# Shaping a nanobody interface against a DUF2218 protein

The target, a DUF2218 domain-containing protein from Gammaproteobacteria: MIATTTVKTATPSKYINRLCKHFAHKVTVQYDDNQGEVIFNVGKGLIAKMADGLIMTAEADTQENLATVIEIMDRHFVRVAWQEELTLSWTKPSV

The starting binder, a nanobody (VHH): EVQLVESGGGVVQPGGSLRLSCAASGFTVRDYLMSWVRQAPGKGPEWVSSIIRGSGFTLYADSVKGRFTISRDNSKNTLYLQMNSLRPEDTALYYCAKEDIENYGLARYSSQGTLVTVSS

Here is the predicted structure of the unmutated complex.
């Protein structure tokens, strides 16, 4: 099960690095300037560069765990990107 | 002090509707992942629905999807569960939960619960 959100930004690598550096204190993370993967007990989070910004993906085996991964990613991204005063819009893929 | 107080439970016929309310104090509902959980007689707890902080993105258990709607009113600091097309298997104690993310696991504070009985 997955949910995604996209963020328009001129500085995607800045936020990838901030977010992943924060998570690396507590959980398994692999990342570079273009993408990151964060492994939680309940699922995983992905953040990656795209044409006009970045995309974040939450992935889990259950809807309840998916809600948890979304909350973790949303809360921490908004904190590291506080100057942009964002509200993220998550979507689940059709089908 | 964190408090959650539910209301809106009762007895309803199959096909009927109820709206549950969960009034919160001691914290701001908009700032937390909030959930509804139910426990049917003789069964363990079953997660029903969650609403994500800020954006208000919602998730539902497959058993209630399309029939139940979670929402919140930030001006009243209150969480809601609108339950439509109720079935006998929806009979349960319903409670709301404030979810915190501690060590990237959930720390849950739950209310006492309100009983919903769906029967003829």

The site centres on a helical stretch of the target from Q63 to V78, where nonpolar A67 and I70 lie beside charged E71, D74 and R75. Binder L33, I52, R53, L59 and I101 rest along it. On one flank, binder F57 reaches target W90 and K92; on the other, binder Y104 lies among target H22, F23, K26 and V27.

Residues are numbered sequentially along each chain, not by an antibody scheme. All structures here are computed models, and each effect on binding is predicted from them rather than measured. Every candidate carries mutations in the binder and is compared with its parent, the best design so far, called the incumbent.

## The binding loops and the two flanks

The first candidate, E102T/N103D, ranks about the same as the starting design. Both positions lie in the third binding loop, CDR3, and neither begins with a stable target contact. T102 still has none, while D103 forms a salt bridge with target K26, and binder D100 gains another with target R75. However, binder I101 and Y104 both lose contact with target I72, so the new charge pairs may be offset by poorer nonpolar packing. The starting design remains the incumbent.

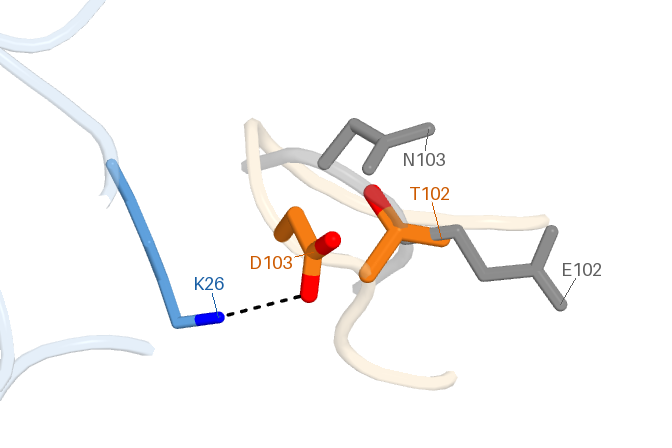
E102T/N103D beside target K26, with old side chains in gray, new ones in orange and target residues in blue. The close-ups each come from a single predicted structure, whose polar contacts are dashed; the text follows the consensus of the predictions, so the two can differ.

Y32H/F57L is predicted to bind more tightly and becomes the incumbent. In CDR1, H32 only grazes target E71 and R75, as the tyrosine does. In CDR2, the smaller L57 keeps target W90 and K92 but gives up I70. Elsewhere, binder S55 meets target S89, binder L106 meets target E71, and binder Y60 gains a backbone hydrogen bond with target Q63. Binder R53 lets go of target E71, and binder R108 loses its salt bridge with target E64. The gain may reflect this general resettling and cannot be assigned to either mutation.

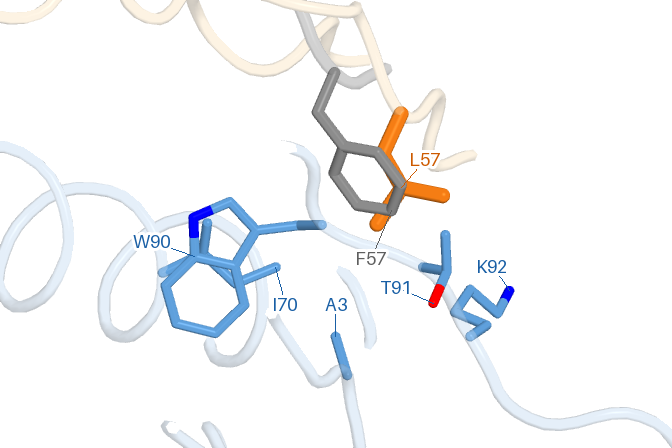
F57L with target I70, W90 and K92.

## Along the central helix

With L33R/L59T, the design ranks far worse. In the incumbent, binder L33 lies against target A67 and E71, and binder L59 covers target Q63, L66, A67 and K92. The candidate cannot be placed reliably on the target, so its contacts are unknown. Arginine might seem a good partner for target E71, but it may be too long and polar for the space beside A67, while threonine offers less nonpolar surface than leucine. Neither mutation is kept.

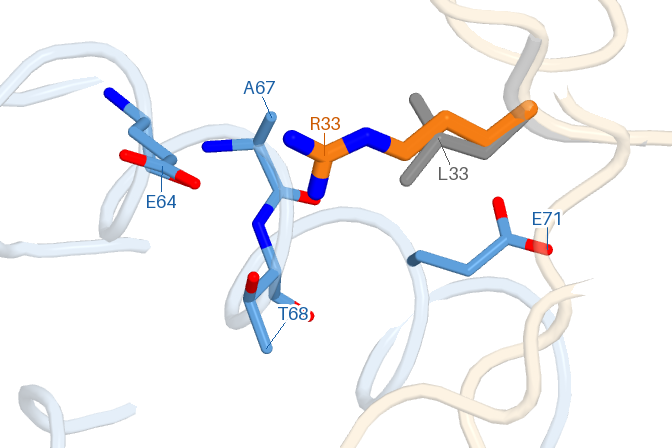
L33R, laid onto the incumbent's pose, with target E64, A67, T68 and E71.

L33P/S55Y is predicted to bind much more weakly and is dropped. No dependable binding geometry emerges. Proline removes a backbone NH and probably cannot match leucine's reach toward target A67 and E71. Tyrosine, meanwhile, puts a large ring where a small serine meets target S89. Either change could spoil the fit.

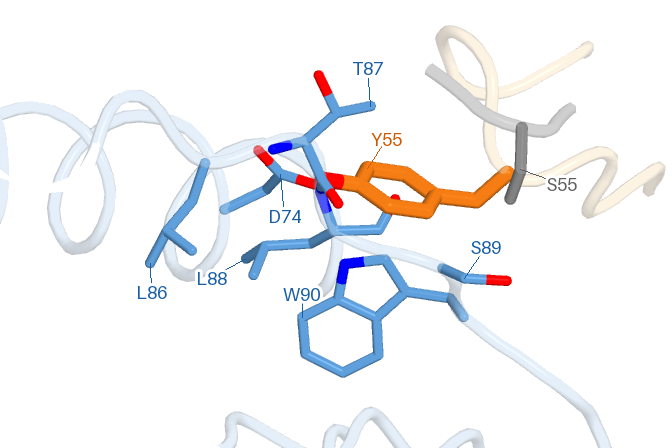
S55Y, superimposed on the incumbent's pose, near target D74, T87, S89 and W90.

The candidate D31A/R53Y ranks far below the incumbent, which stays. Binder D31 only brushes target R75, whereas binder R53 lies against target D74 and R75 and forms a salt bridge with D74. The mutant has no trustworthy placement, but loss of that bridge is a plausible cause. Tyrosine would also remove the close approach of positive charges between binder R53 and target R75, yet any such relief appears insufficient.

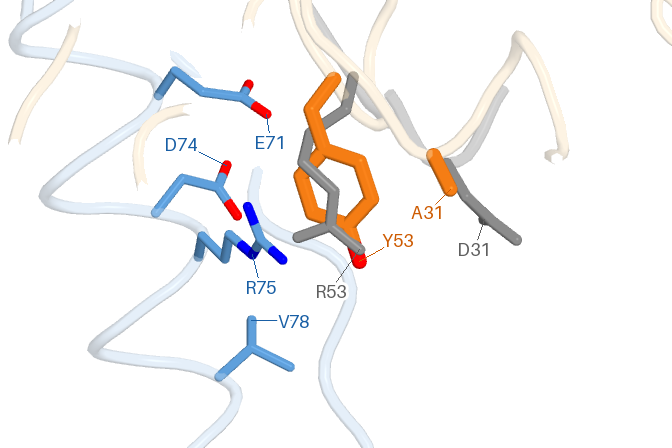
D31A/R53Y with target E71, D74, R75 and V78.

For L33R/L57F, predicted binding is much weaker, and the pair is discarded. The leucines being replaced meet target A67 and E71, and target W90 and K92, respectively; the new contacts cannot be established. Because F57 simply restores a residue that the starting design accommodates, suspicion falls mainly on R33.

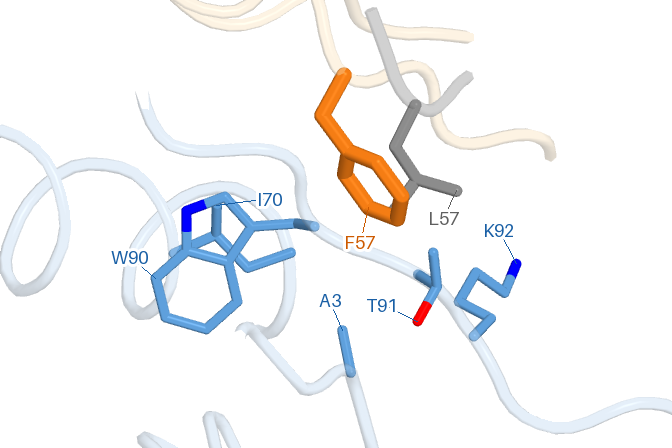
L57F beside target I70, W90 and K92.

L33W/R53S ranks far worse, leaving the incumbent unchanged. The model settles on no convincing arrangement. Tryptophan is hydrophobic but may be too bulky for leucine's place against target A67 and E71, and serine cannot reproduce the salt bridge with target D74. The two effects cannot be separated.

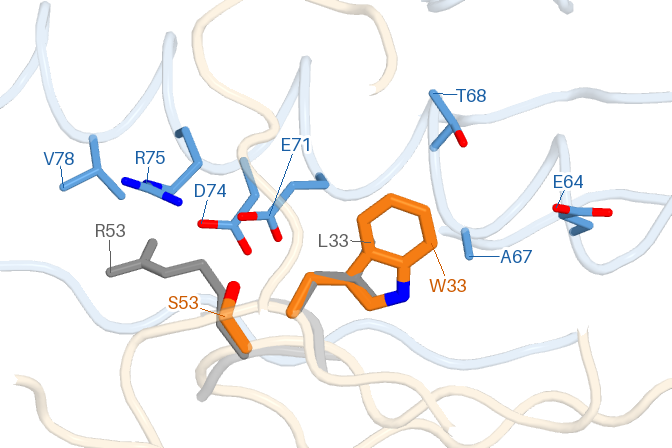
L33W/R53S, laid onto the incumbent's pose, with target A67, E71, D74 and R75.

## The helix and its neighbouring surfaces

L59F/Y104F leaves the ranking essentially unchanged and is not carried forward. Binder F59 retains the leucine's partners and adds target I70. Binder F104, lacking a hydroxyl, loses the hydrogen bond with target H22, but keeps F23, K26 and H76 and adds V27, F40 and I72. Among other shifts, binder L33 gains a backbone hydrogen bond with target E71 while binder Y60 loses its own with target Q63. Both positions seem to tolerate another large hydrophobic residue, although broader contact brings no clear benefit.

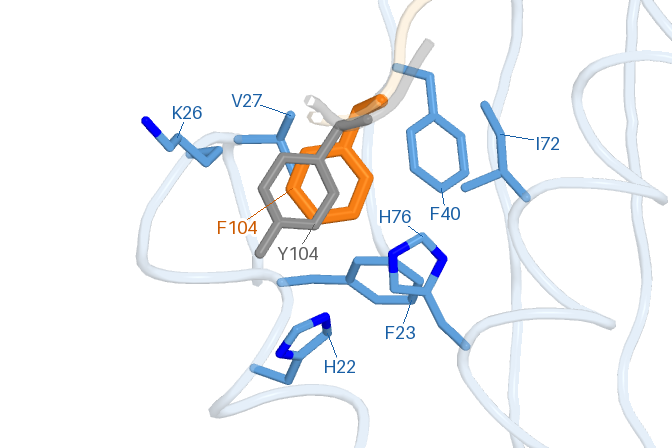
Y104F among target H22, F23, K26, V27, F40, I72 and H76.

R53K/G54A is predicted to bind far more weakly and is set aside. With no reliable model of the complex, the contacts do not explain why. Lysine preserves the charge but lacks arginine's flat, branched guanidinium group, which may matter against target D74 and R75. Binder G54 only skims target T87, though replacing a glycine can alter a loop's shape. Even conservative mutations can be costly together.

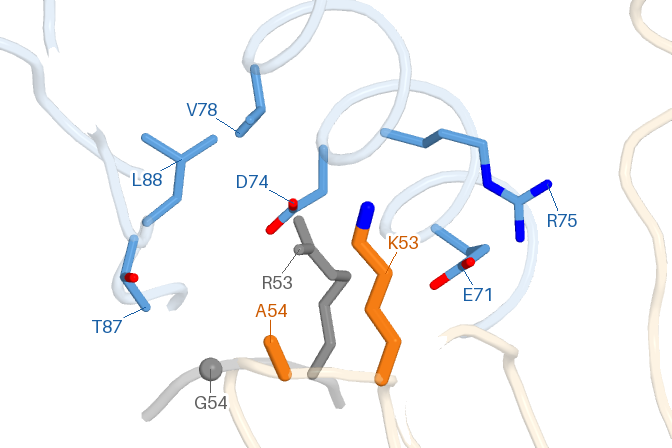
R53K/G54A with target D74, R75, T87 and L88.

The pair R53D/Y104E ranks much worse and is not retained. Its position on the target is uncertain, but chemistry suggests two problems. Binder D53 would face target D74 with a like charge in place of a salt bridge. Binder E104 would put a carboxylate where an aromatic ring rests against target F23, K26 and H76, and possible attraction to K26 does not rescue the candidate.

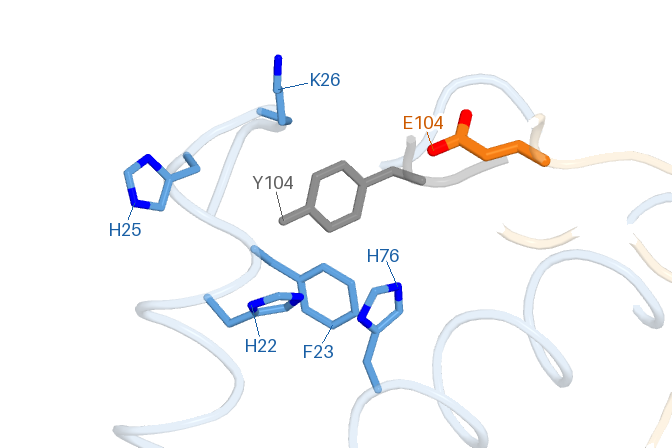
Y104E, overlaid on the incumbent's pose, with target H22, F23, K26 and H76.

Much weaker binding is predicted for L33F/S55T, so the incumbent stands. No well-defined complex results. Threonine adds a methyl group beside target S89, and phenylalanine puts a rigid ring beside target A67 and E71. Given the earlier mutations at binder position 33, a reasonable inference is that leucine's shape matters as well as its hydrophobicity, though T55 may contribute.

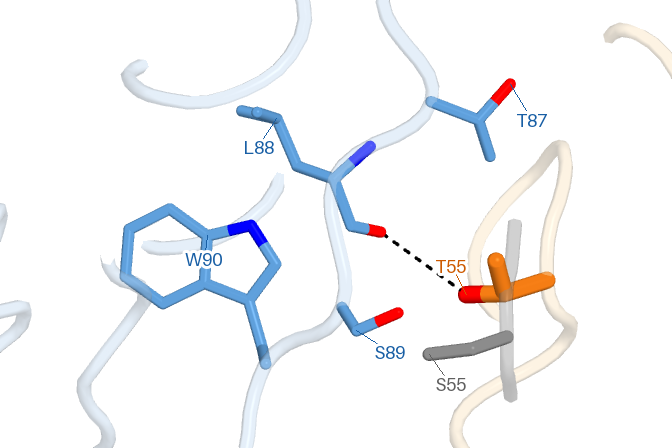
S55T alongside target T87, L88, S89 and W90.

R30H/L33D ranks far worse and is rejected. Binder R30 has only a glancing contact with target T87, so there is seemingly little to lose there. Aspartate at binder position 33 would remove nonpolar contact with target A67 and bring a negative charge toward E71. That is the likelier cause, although no credible bound structure is available to check it.

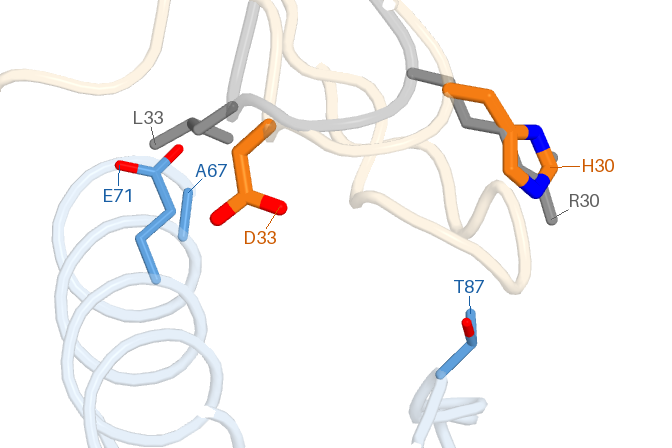
R30H/L33D with target A67, E71 and T87.

L59N/I101D is expected to bind much more weakly, and neither mutation survives. Binder L59 covers the helix around target L66 and A67, while binder I101 meets target E71, I72 and R75. The candidate cannot be positioned with confidence, perhaps because both hydrophobic contacts turn polar at once. Charged target residues have nonpolar stems, so an isoleucine can suit them better than a charged partner does.

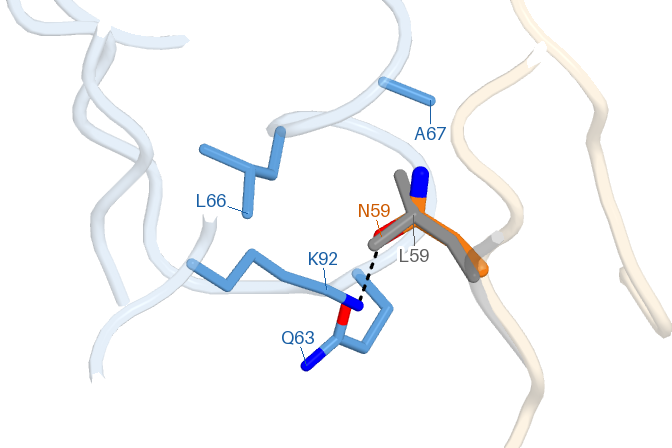
L59N with target Q63, L66, A67 and K92.

## The CDR2 and CDR3 contacts

G54Y/E102T ranks better and takes over as the incumbent. Binder Y54 rests against target T87, which glycine hardly reaches, and binder T102 lightly touches target H76, where glutamate has no steady partner. Binder L33 gains a backbone hydrogen bond with target E71, although binder Y104 loses its hydrogen bond with target H22 and its contact with H76. The added surface at position 54 is a plausible source of the gain, but neither mutation is tested alone. Glycine is evidently not required there, which points toward R53K as the trouble in R53K/G54A.

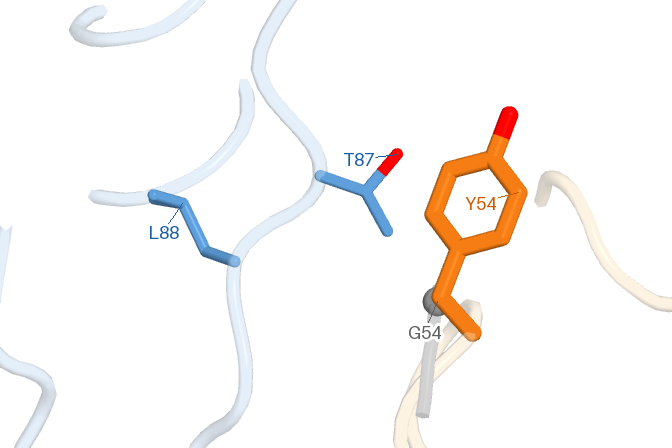
G54Y beside target T87 and L88.

With I101P/L106Y, predicted binding is far weaker, and the incumbent holds. Binder I101 now lies against target E71, R75 and H76, and binder L106 against target T68 and E71; their replacements cannot be located reliably. Proline may distort CDR3, and tyrosine may be too large for leucine's place on the helix.

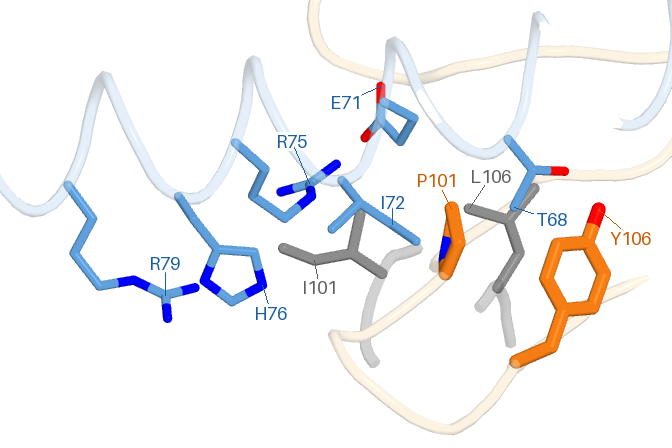
I101P/L106Y with target T68, E71, R75 and H76.

S55R/Y104G ranks much worse and is not adopted. Binder R55 keeps the serine's contact with target S89. Binder G104, however, loses the tyrosine's contacts with target K26 and V27 and only just reaches I72. The backbone hydrogen bond between binder L33 and target E71 also disappears. The missing side chain at position 104, perhaps with added loop flexibility, is the likelier explanation.

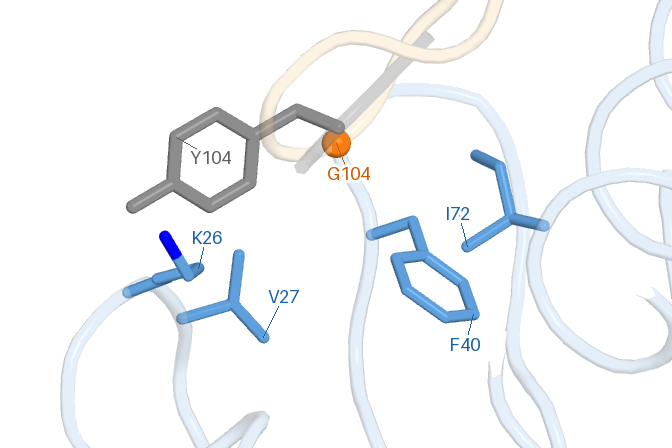
Y104G with target K26, V27, F40 and I72.

N103D/Y104I is predicted to bind more tightly and becomes the incumbent. Binder N103 makes only faint contact with target H22, F23, I72 and H76. D103 instead nestles against target H22 and K26, forms a salt bridge with K26, and makes backbone hydrogen bonds with H22 and H76. Binder I104 preserves contact with target K26 and V27, so an aromatic ring appears unnecessary. The same salt bridge brings no net gain in E102T/N103D, suggesting that any benefit of D103 depends on I104 or the other accumulated mutations.

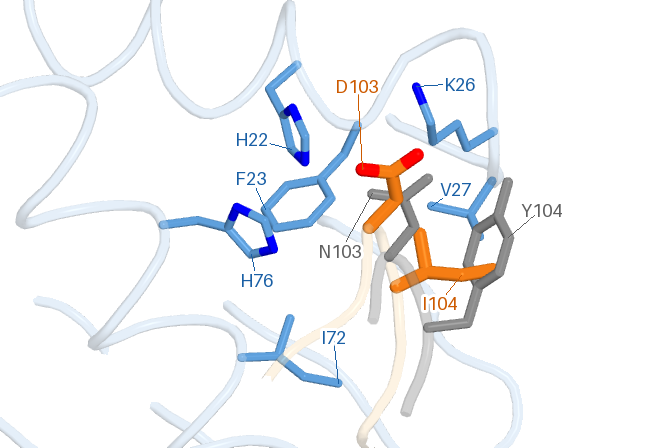
N103D/Y104I among target H22, K26, V27 and H76.

## The interface as a whole

The best design overall is this incumbent: EVQLVESGGGVVQPGGSLRLSCAASGFTVRDHLMSWVRQAPGKGPEWVSSIIRYSGLTLYADSVKGRFTISRDNSKNTLYLQMNSLRPEDTALYYCAKEDITDIGLARYSSQGTLVTVSS

It carries Y32H/G54Y/F57L/E102T/N103D/Y104I, ranks far better than the starting design, and has a confidently predicted interface.

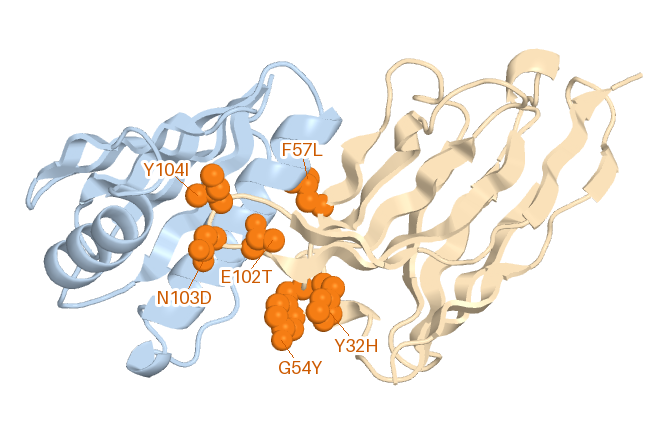
The final complex, with the target in pale blue, the binder in pale orange and side chains that differ from the start as orange spheres.

Along the target's central helix, the predictions favor medium-sized hydrophobic side chains and a well-placed arginine. Binder L33 fits against target A67 and E71, supported by binder I52, I101 and L106, while binder R53 pairs with target D74. Binder position 59 accepts leucine or phenylalanine. Every candidate that replaces L33, R53 or I101 ranks far worse, although each also carries a second mutation.

The flanks allow more variation. Toward target T87, S89, W90 and K92, the favored binder combination is Y54, a small S55 and L57. Toward target H22, K26, V27 and H76, it is T102 and an acidic D103 for polar contacts, followed by a substantial hydrophobic side chain such as I104.

Within the limits of paired mutations, the predictions argue against charge, aromatic bulk or proline at binder position 33, any substitute tried for R53 including lysine, small polar residues at 59, aspartate or proline at 101, and glycine or glutamate at 104. They favor preserving the contacts on the helix and refining the loops on either side.